Minibinder variants against a Capnocytophaga RelE/ParE family protein

The target is a plasmid stabilization system protein of the RelE/ParE family from Capnocytophaga.

Target sequence: MSFSLIFHPRAEKELNDIIDYYNVFRENLGFEAYNEIVDYIETLKDFSFVVPKKYEEVRIFFTKRFHFGIHYIVLEELSEVIIIAIINTKQQIKEHQIFNRISDIKD

Starting binder sequence: MKLTEKEKEELAEKIIEWTKKNKKEFIKIVEELPKITKNDKFKDFDQMLYVFLQFLISGDGLDKKLYDEFANLDASEFIFVLDKMFEIVKKSL

Predicted complex (target, then binder):
Amino acid sequence: MSFSLIFHPRAEKELNDIIDYYNVFRENLGFEAYNEIVDYIETLKDFSFVVPKKYEEVRIFFTKRFHFGIHYIVLEELSEVIIIAIINTKQQIKEHQIFNRISDIKD
Amino acid sequence: MKLTEKEKEELAEKIIEWTKKNKKEFIKIVEELPKITKNDKFKDFDQMLYVFLQFLISGDGLDKKLYDEFANLDASEFIFVLDKMFEIVKKSL
């Protein structure tokens, strides 16, 4: 059974901003990073529940080449995976920022 | 409580050795990965192995004591151990 993928607006913005960030270093590098992240996110349709939770209800799935953490939650009753954040692991991550996004989803 | 680099390397080795001995499905899946990548469900072998290794260390798939060690790692330690597991498995192929 496949899950639906839903993006929190801030996670969607982070994904789209990656293109501009990496293109500073080399032409089309941003699209390579974007495409890798999208490919990893697509696997969550079938594997979202198997990655252990890291804090509260949040799970983190890591990409290999660009080392992004894909933060998500699973709503099993709705068969939904909600992408909460897409953050390069070399950046500091503040859990309260993630919790605020989860609150947004609840209303 | 951060692990040293040596301790993280040892953990990666323990997980792979335990898996090879106790999870015959692991070997079968790794042998099938090249066929799966040709079918365009996953873009390349490196991506699929990296995804699979994260799957492998989740839930009921791993020895309880090893899982507890791995689950307590911070993000940087987790990535180090995962990358080392990837290197070990890829070199064995």

All structures and outcomes are computed rather than measured, with each effect coming from a comparison of predicted interfaces.

Trial 1 introduces Val51Tyr, Ile79Glu and Asp83Leu into the starting binder. Val51, in helix 3, rests against target Tyr40 and Phe61. In helix 5, Ile79 touches target Phe62 and Thr89, and Asp83 grazes target Lys64 and His67. The variant ranks about the same, so the starting design remains the current lead. Tyr51 adds contact with target Phe47 and hydrogen bonds to Thr43, while Glu79 hydrogen bonds to target His67 and Thr89 and forms a salt bridge with Lys90. Leu83 only brushes target Lys64. The cost of burying polar groups may offset the new bonds.

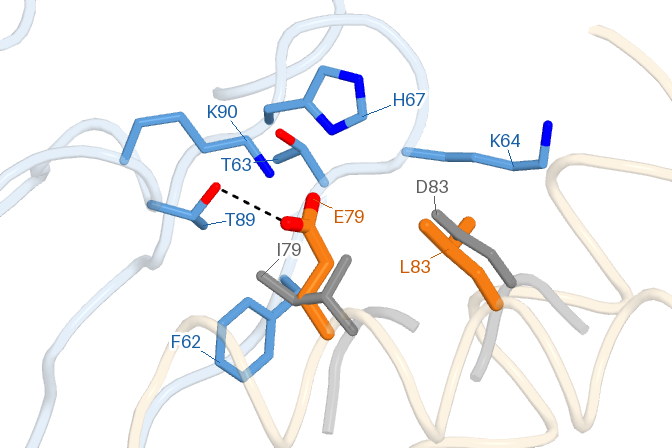
Ile79Glu and Asp83Leu near target Phe62, His67, Thr89 and Lys90, with old side chains gray, new ones orange and target residues blue. These views use one predicted model apiece and draw its polar contacts as dashes; the text follows the consensus of the predictions, so the two can differ.

Trial 2 makes Tyr67Ser in binder helix 4, removing a ring that lies against target Pro52. The modelled interaction is essentially unchanged, and the mutation is not kept. Ser67 has no lasting contact with the target, which suggests that the ring contributes little.

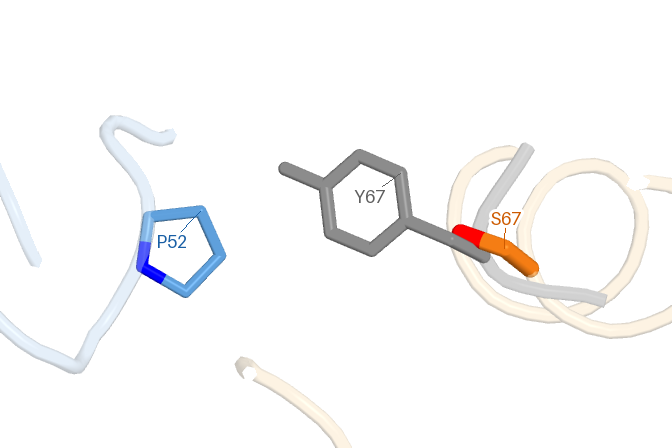
Tyr67Ser beside target Pro52.

Trial 3 tests Ile79Gln, replacing the branched side chain that touches target Phe62 and Thr89. The modelled interaction gets much stronger, and this variant becomes the current lead. Gln79 lies against target Phe62 and His67 and hydrogen bonds to Thr89 and the backbone of Thr63. Binder Asp83 also gains a hydrogen bond to target His67. A neutral amide can both donate and accept hydrogen bonds, which probably suits the polar groups bordering target Phe62.

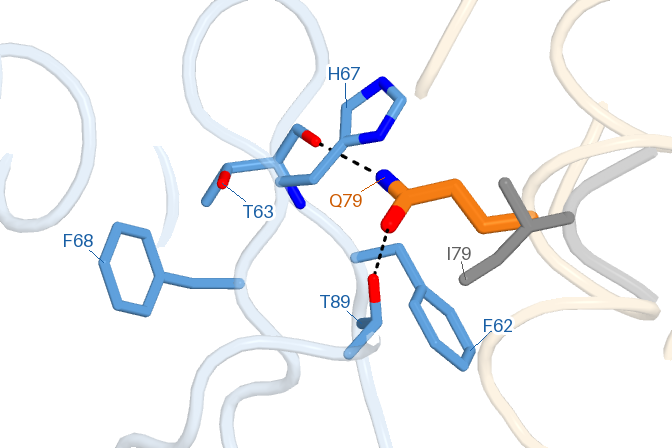
Ile79Gln among target Phe62, Thr63, His67 and Thr89.

Trial 4 combines Tyr50Asp, Ala75Gln and Gln79Trp. Binder Tyr50, in helix 3, spans target Tyr40, Phe62, Thr63 and Lys64. Ala75, in helix 5, touches target Phe62 and Thr89, and Gln79 bonds to target Thr63 and Thr89. The calculation strongly disfavors the combination, which is dropped. The binder can no longer be placed reliably on the target. Losing a broad aromatic contact or crowding helix 5 could be responsible, but the effects cannot be separated.

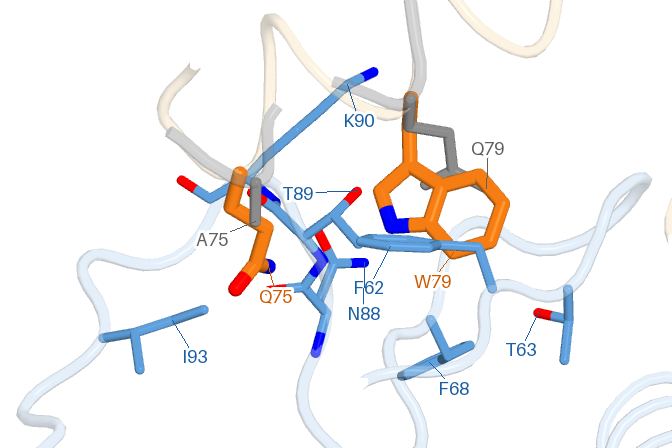
Gln79Trp and Ala75Gln, overlaid on the current lead's pose, near target Phe62, Thr63 and Thr89.

Trial 5 pairs Ala75Leu with Gln79Ile, changing two binder residues that both meet target Phe62 and Thr89. It ranks far worse and is set aside. Leu75 reaches target Phe62 and Ile93, while Ile79 touches target Phe62 and Thr89 without hydrogen bonding. The bond from binder Asp83 to target His67 also disappears. Undoing the mutation from trial 3 could account for the decline, leaving the effect of Leu75 uncertain.

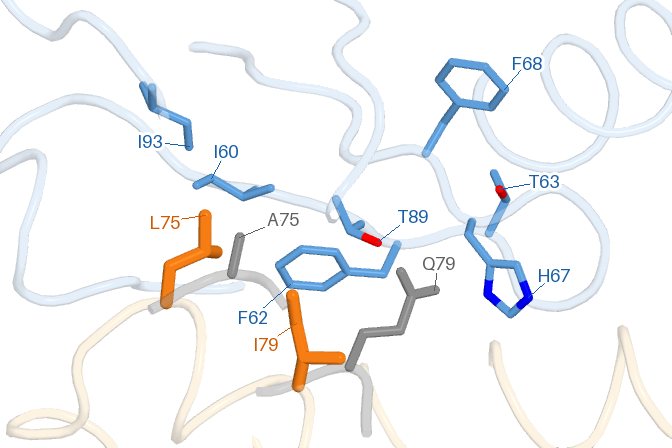
Gln79Ile and Ala75Leu with target Phe62, His67, Thr89 and Ile93.

Trial 6 makes Ala75Asp alone, putting a carboxylate where a methyl group meets target Phe62 and Thr89. The modelled interaction gets weaker, so alanine stays. Asp75 touches the same two residues, but elsewhere binder Lys41 loses its salt bridge to target Asp46 and binder Phe42 leaves target Phe47. A likely cause is that the charge sheds water beside an aromatic ring without gaining a partner.

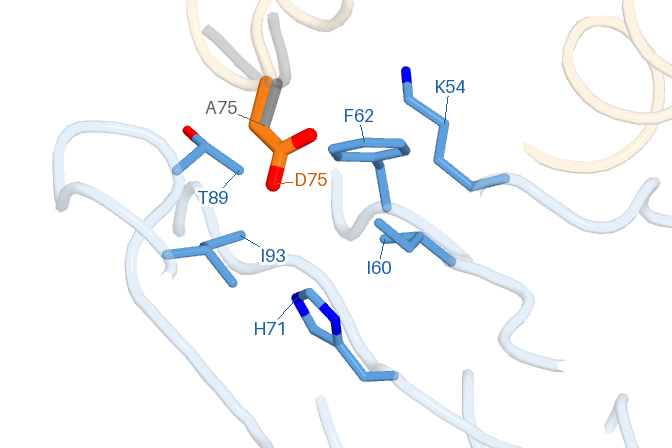
Ala75Asp near target Phe62, Thr89 and Ile93.

Trial 7 turns to binder helix 3 with Phe55Arg. The phenylalanine sits on a hydrophobic patch formed by target Phe47, Val50 and Val51. The calculation has no real preference, and the current lead stands. Arg55 retains only the contact with target Val50, while binder Lys41 picks up target Phe47. The aromatic ring appears dispensable in this setting.

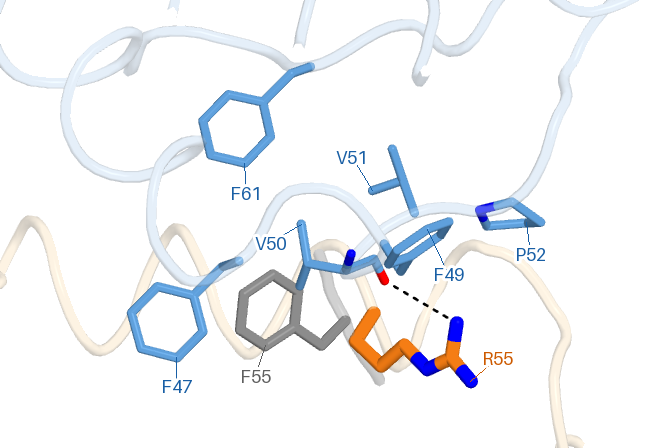
Phe55Arg facing target Phe47, Val50 and Val51.

Trial 8 tests Phe86Gln in binder helix 5, where the ring lies along target Lys64. This mutation is heavily disfavored by the calculation and is discarded. Gln86 hydrogen bonds to the lysine, but the packing is gone, as is the bond from binder Asp83 to target His67. An aromatic face can cover lysine's hydrocarbon stem and attract its charge, and an exposed hydrogen bond is probably a poor substitute.

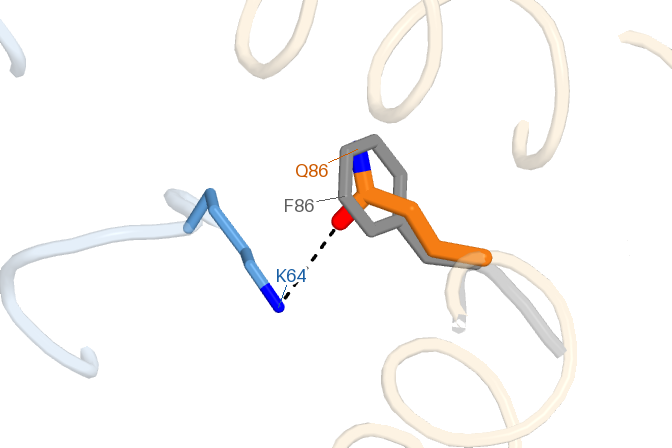
Phe86Gln next to target Lys64.

Trial 9 brings together Val30Ala, Gln54Asn and Gln79Ser. Binder Val30, in helix 2, has no persistent target contact. Gln54, in helix 3, lies against target Phe61 and Phe62 and bonds to the latter's backbone, while Gln79 bonds to target Thr63 and Thr89. The variant ranks much worse and is not carried forward. No dependable arrangement of the complex emerges. Shortening two side chains that reach the same target strand is a plausible cause, although an effect of Ala30 on the binder's fold is also possible.

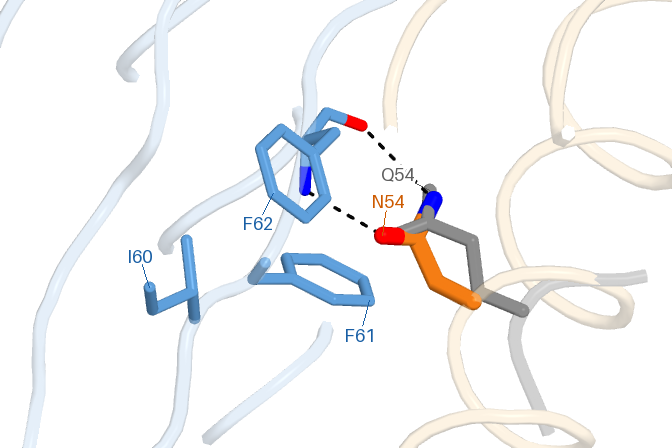
Gln54Asn with target Ile60, Phe61 and Phe62.

Trial 10 makes Gln79Leu, removing the amide that bonds to target Thr63 and Thr89. The ranking hardly moves, and Gln79 is retained. Leu79 touches target Phe62 and Thr89, and the binder settles into a shifted position, with its Thr37 on target Phe47 and its Asn39 and Lys41 at target Asp39. These contacts may compensate for the lost bonds. Position 79 therefore need not be polar, and the contrast between leucine and isoleucine suggests that shape matters too.

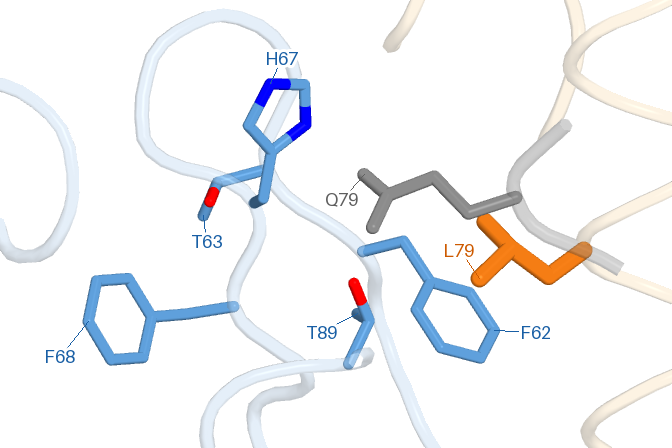
Gln79Leu among target Phe62, Thr63, His67 and Thr89.

Trial 11 takes Gln54Asn by itself, trimming one methylene from the side chain that lies on target Phe61 and Phe62. The modelled interaction becomes far weaker, and glutamine stays. Asn54 still touches target Phe61 and bonds to the Phe62 backbone, but both it and binder Tyr50 stop packing against target Phe62. Since the hydrogen bond survives, reduced packing is the likelier cause. This mutation alone could explain much of the result in trial 9.

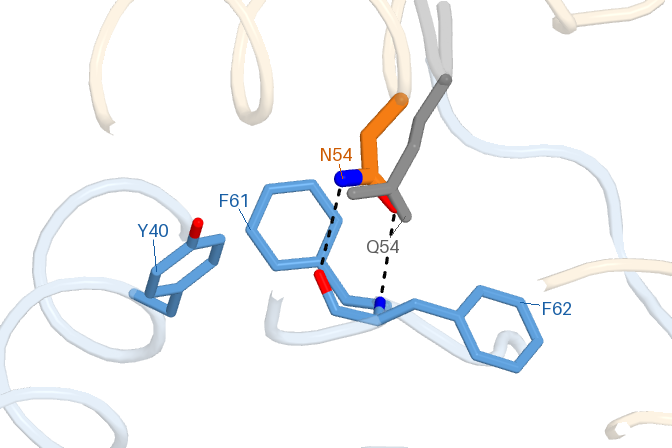
Gln54Asn near target Tyr40, Phe61 and Phe62.

Trial 12 combines Gln54His and Phe86Val, altering the binder's contacts with target Phe61 and Phe62 and with target Lys64, respectively. The pair ranks far below the current lead and is dropped. The predicted placement is too uncertain for contacts to be read. A rigid histidine may fit poorly against the strand, and valine may be too short to cover the lysine, but neither is tested alone.

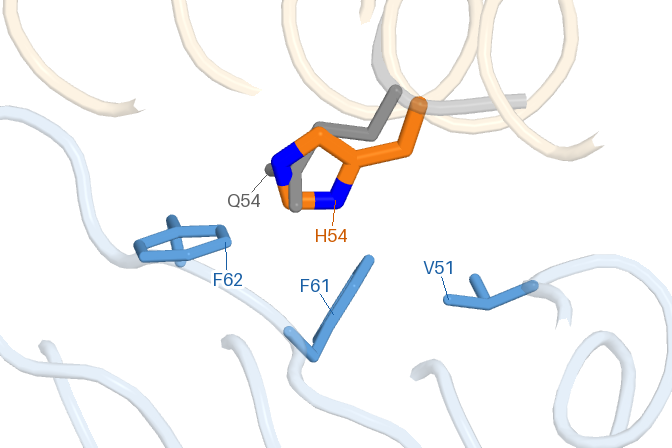
Gln54His, overlaid on the current lead's pose, with target Val51, Phe61 and Phe62.

Trial 13 makes Phe55Leu and Ser58Val in binder helix 3. Phe55 covers target Phe47, Val50 and Val51, and Ser58 touches target Pro52 in the current lead. The calculation rates the two designs about equally, so neither mutation is kept. Leu55 holds on to target Phe47 and Val50, and Val58 meets target Val50 and Pro52. One set of hydrophobic contacts seems to be traded for a comparable one.

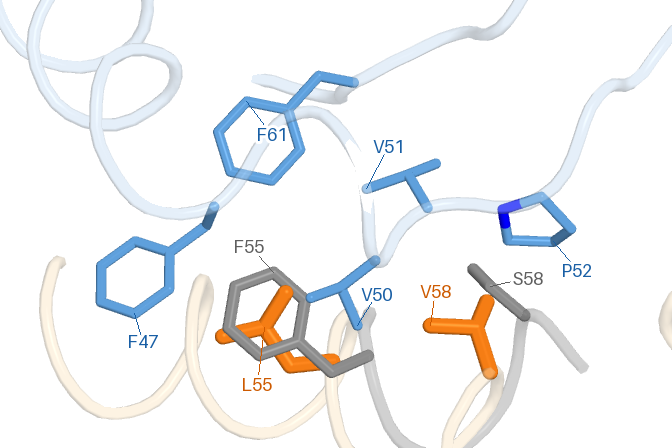
Phe55Leu and Ser58Val beside target Phe47, Val50, Val51 and Pro52.

Trial 14 introduces Ala71Gln in binder helix 4, where the alanine makes no consistent contact with the target. The mutation is favored by the calculation and joins the current lead. Residue 71 now forms a hydrogen bond through its backbone to target Lys54, while binder Phe42 loses contact with target Phe47. Because alanine has the same backbone groups, glutamine probably helps indirectly, by adjusting how this part of the binder sits.

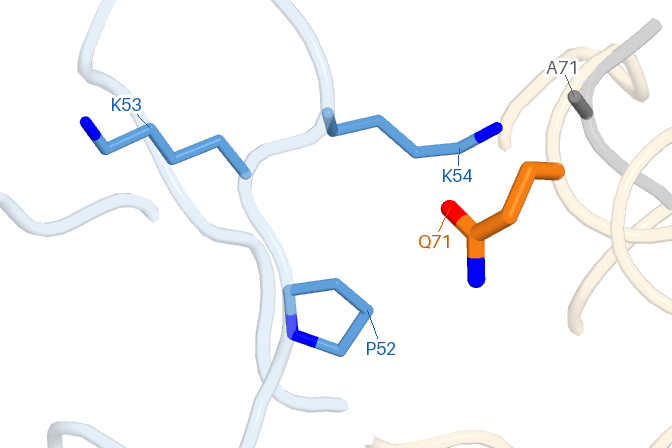
Ala71Gln near target Pro52, Lys53 and Lys54.

Trial 15 replaces two binder rings with amides, through Phe55Asn and Phe78Gln. Phe55 at this point touches target Phe47, Val50, Val51 and Phe61, and Phe78, in helix 5, touches target Phe62. The variant ranks better and takes over as the current lead. Asn55 contacts target Val50 and hydrogen bonds to its backbone, and Gln78 lies against target Lys54 and Phe62. Binder Gln47 gains a bond to the backbone of target Asp39, and binder Leu82 reaches target Phe62. The amides may suit these partly polar surroundings, though neither can be credited individually.

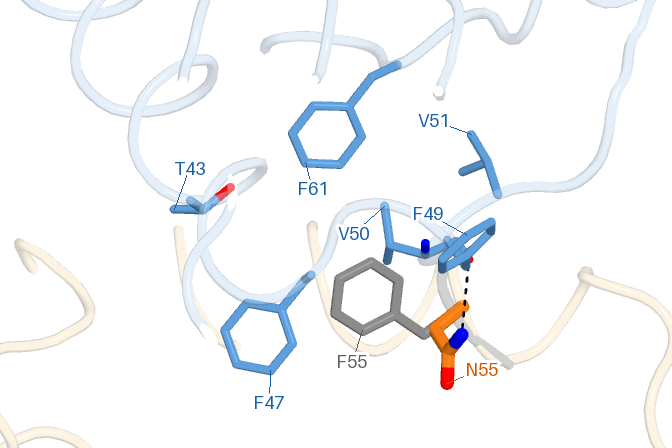
Phe55Asn with target Phe47, Val50, Val51 and Phe61.

Trial 16 applies Leu33Phe, Asp40Ile and Asn55Phe. Binder Leu33, in helix 2, and Asp40, in the following loop, lack stable target contacts, while Asn55 bonds to the backbone of target Val50. The modelled interaction gets stronger, and all three mutations pass into the current lead. Ile40 rests on target Thr43 and Asp46, Phe55 covers target Phe47 and Val50, and Phe33 only skims target Phe47. Binder Ile36, Thr37 and Val51 also gain contacts on this patch, as binder Phe42 withdraws and binder Lys41 loses its salt bridge. Broader hydrophobic coverage of the target helix is a likely explanation, perhaps aided by removing a negative charge near target Asp46.

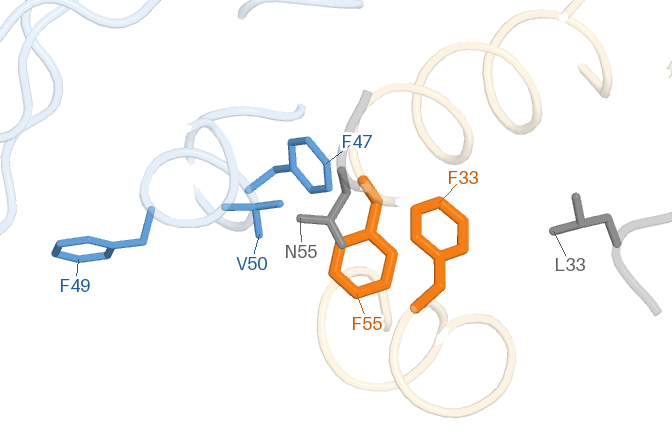
Asn55Phe and Leu33Phe near target Phe47, Phe49 and Val50.

Trial 17 tests Gln54Ile, replacing the side chain that lies on target Phe61 and Phe62 and bonds to the Phe62 backbone. The modelled interaction stays about as strong, and the current lead keeps glutamine. Ile54 makes no hydrogen bond and instead sits against target Phe47 and Phe61. Together with trial 11, this suggests that hydrophobic packing can stand in for the bond, whereas the bond cannot make up for reduced packing.

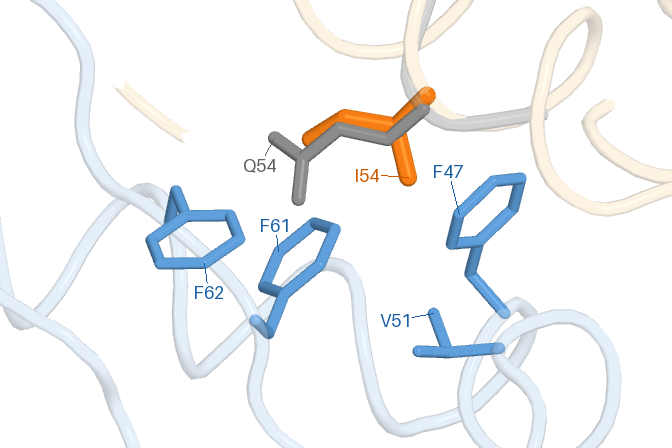
Gln54Ile among target Phe47, Val51, Phe61 and Phe62.

The best design overall is the variant from trial 16, which ranks far better than the start. It carries Leu33Phe, Asp40Ile, Ala71Gln, Phe78Gln and Ile79Gln, with position 55 back at its original phenylalanine.

Final binder sequence: MKLTEKEKEELAEKIIEWTKKNKKEFIKIVEEFPKITKNIKFKDFDQMLYVFLQFLISGDGLDKKLYDEFQNLDASEQQFVLDKMFEIVKKSL

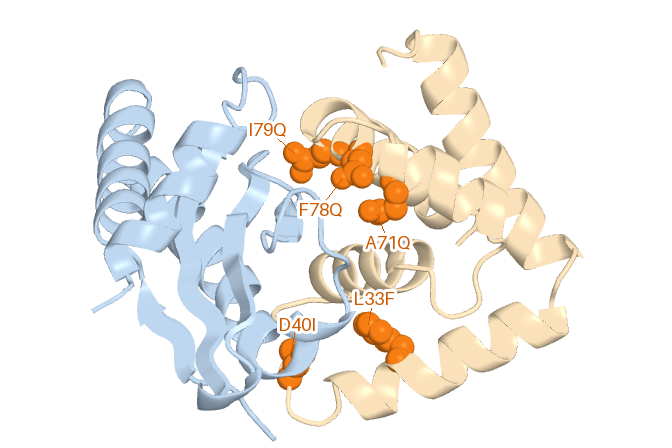
The whole final complex, with the target pale blue, the binder pale orange and the side chains that differ from the start as orange spheres.

The predictions favor a binder that covers the target strand from Phe61 to Thr63 and the adjoining Lys64. At binder position 79 they prefer glutamine, which bonds to target Thr63 and Thr89, over isoleucine, although leucine does about as well as glutamine in a shifted pose. Position 54 appears to need ample packing, supplied by glutamine or isoleucine, and position 86 favors an aromatic ring against target Lys64. Binder Tyr50 spans this region too, but its contribution is never isolated.

Around that core, the calculation favors binder Gln71 near target Lys54. It also favors the combinations that bring in Gln78 and that spread hydrophobic contact over target Thr43, Phe47 and Val50, the latter including binder Ile40 and Phe55. Binder position 55 nonetheless accepts varied side chains, and position 67 can lose its ring.

The changes to avoid, by these predictions, are shortening binder Gln54 to asparagine, trading Phe86 for glutamine, placing aspartate at position 75 and returning position 79 to isoleucine. Extra hydrogen bonds do not by themselves strengthen the modelled interaction, and they seem most useful where the surrounding packing is preserved.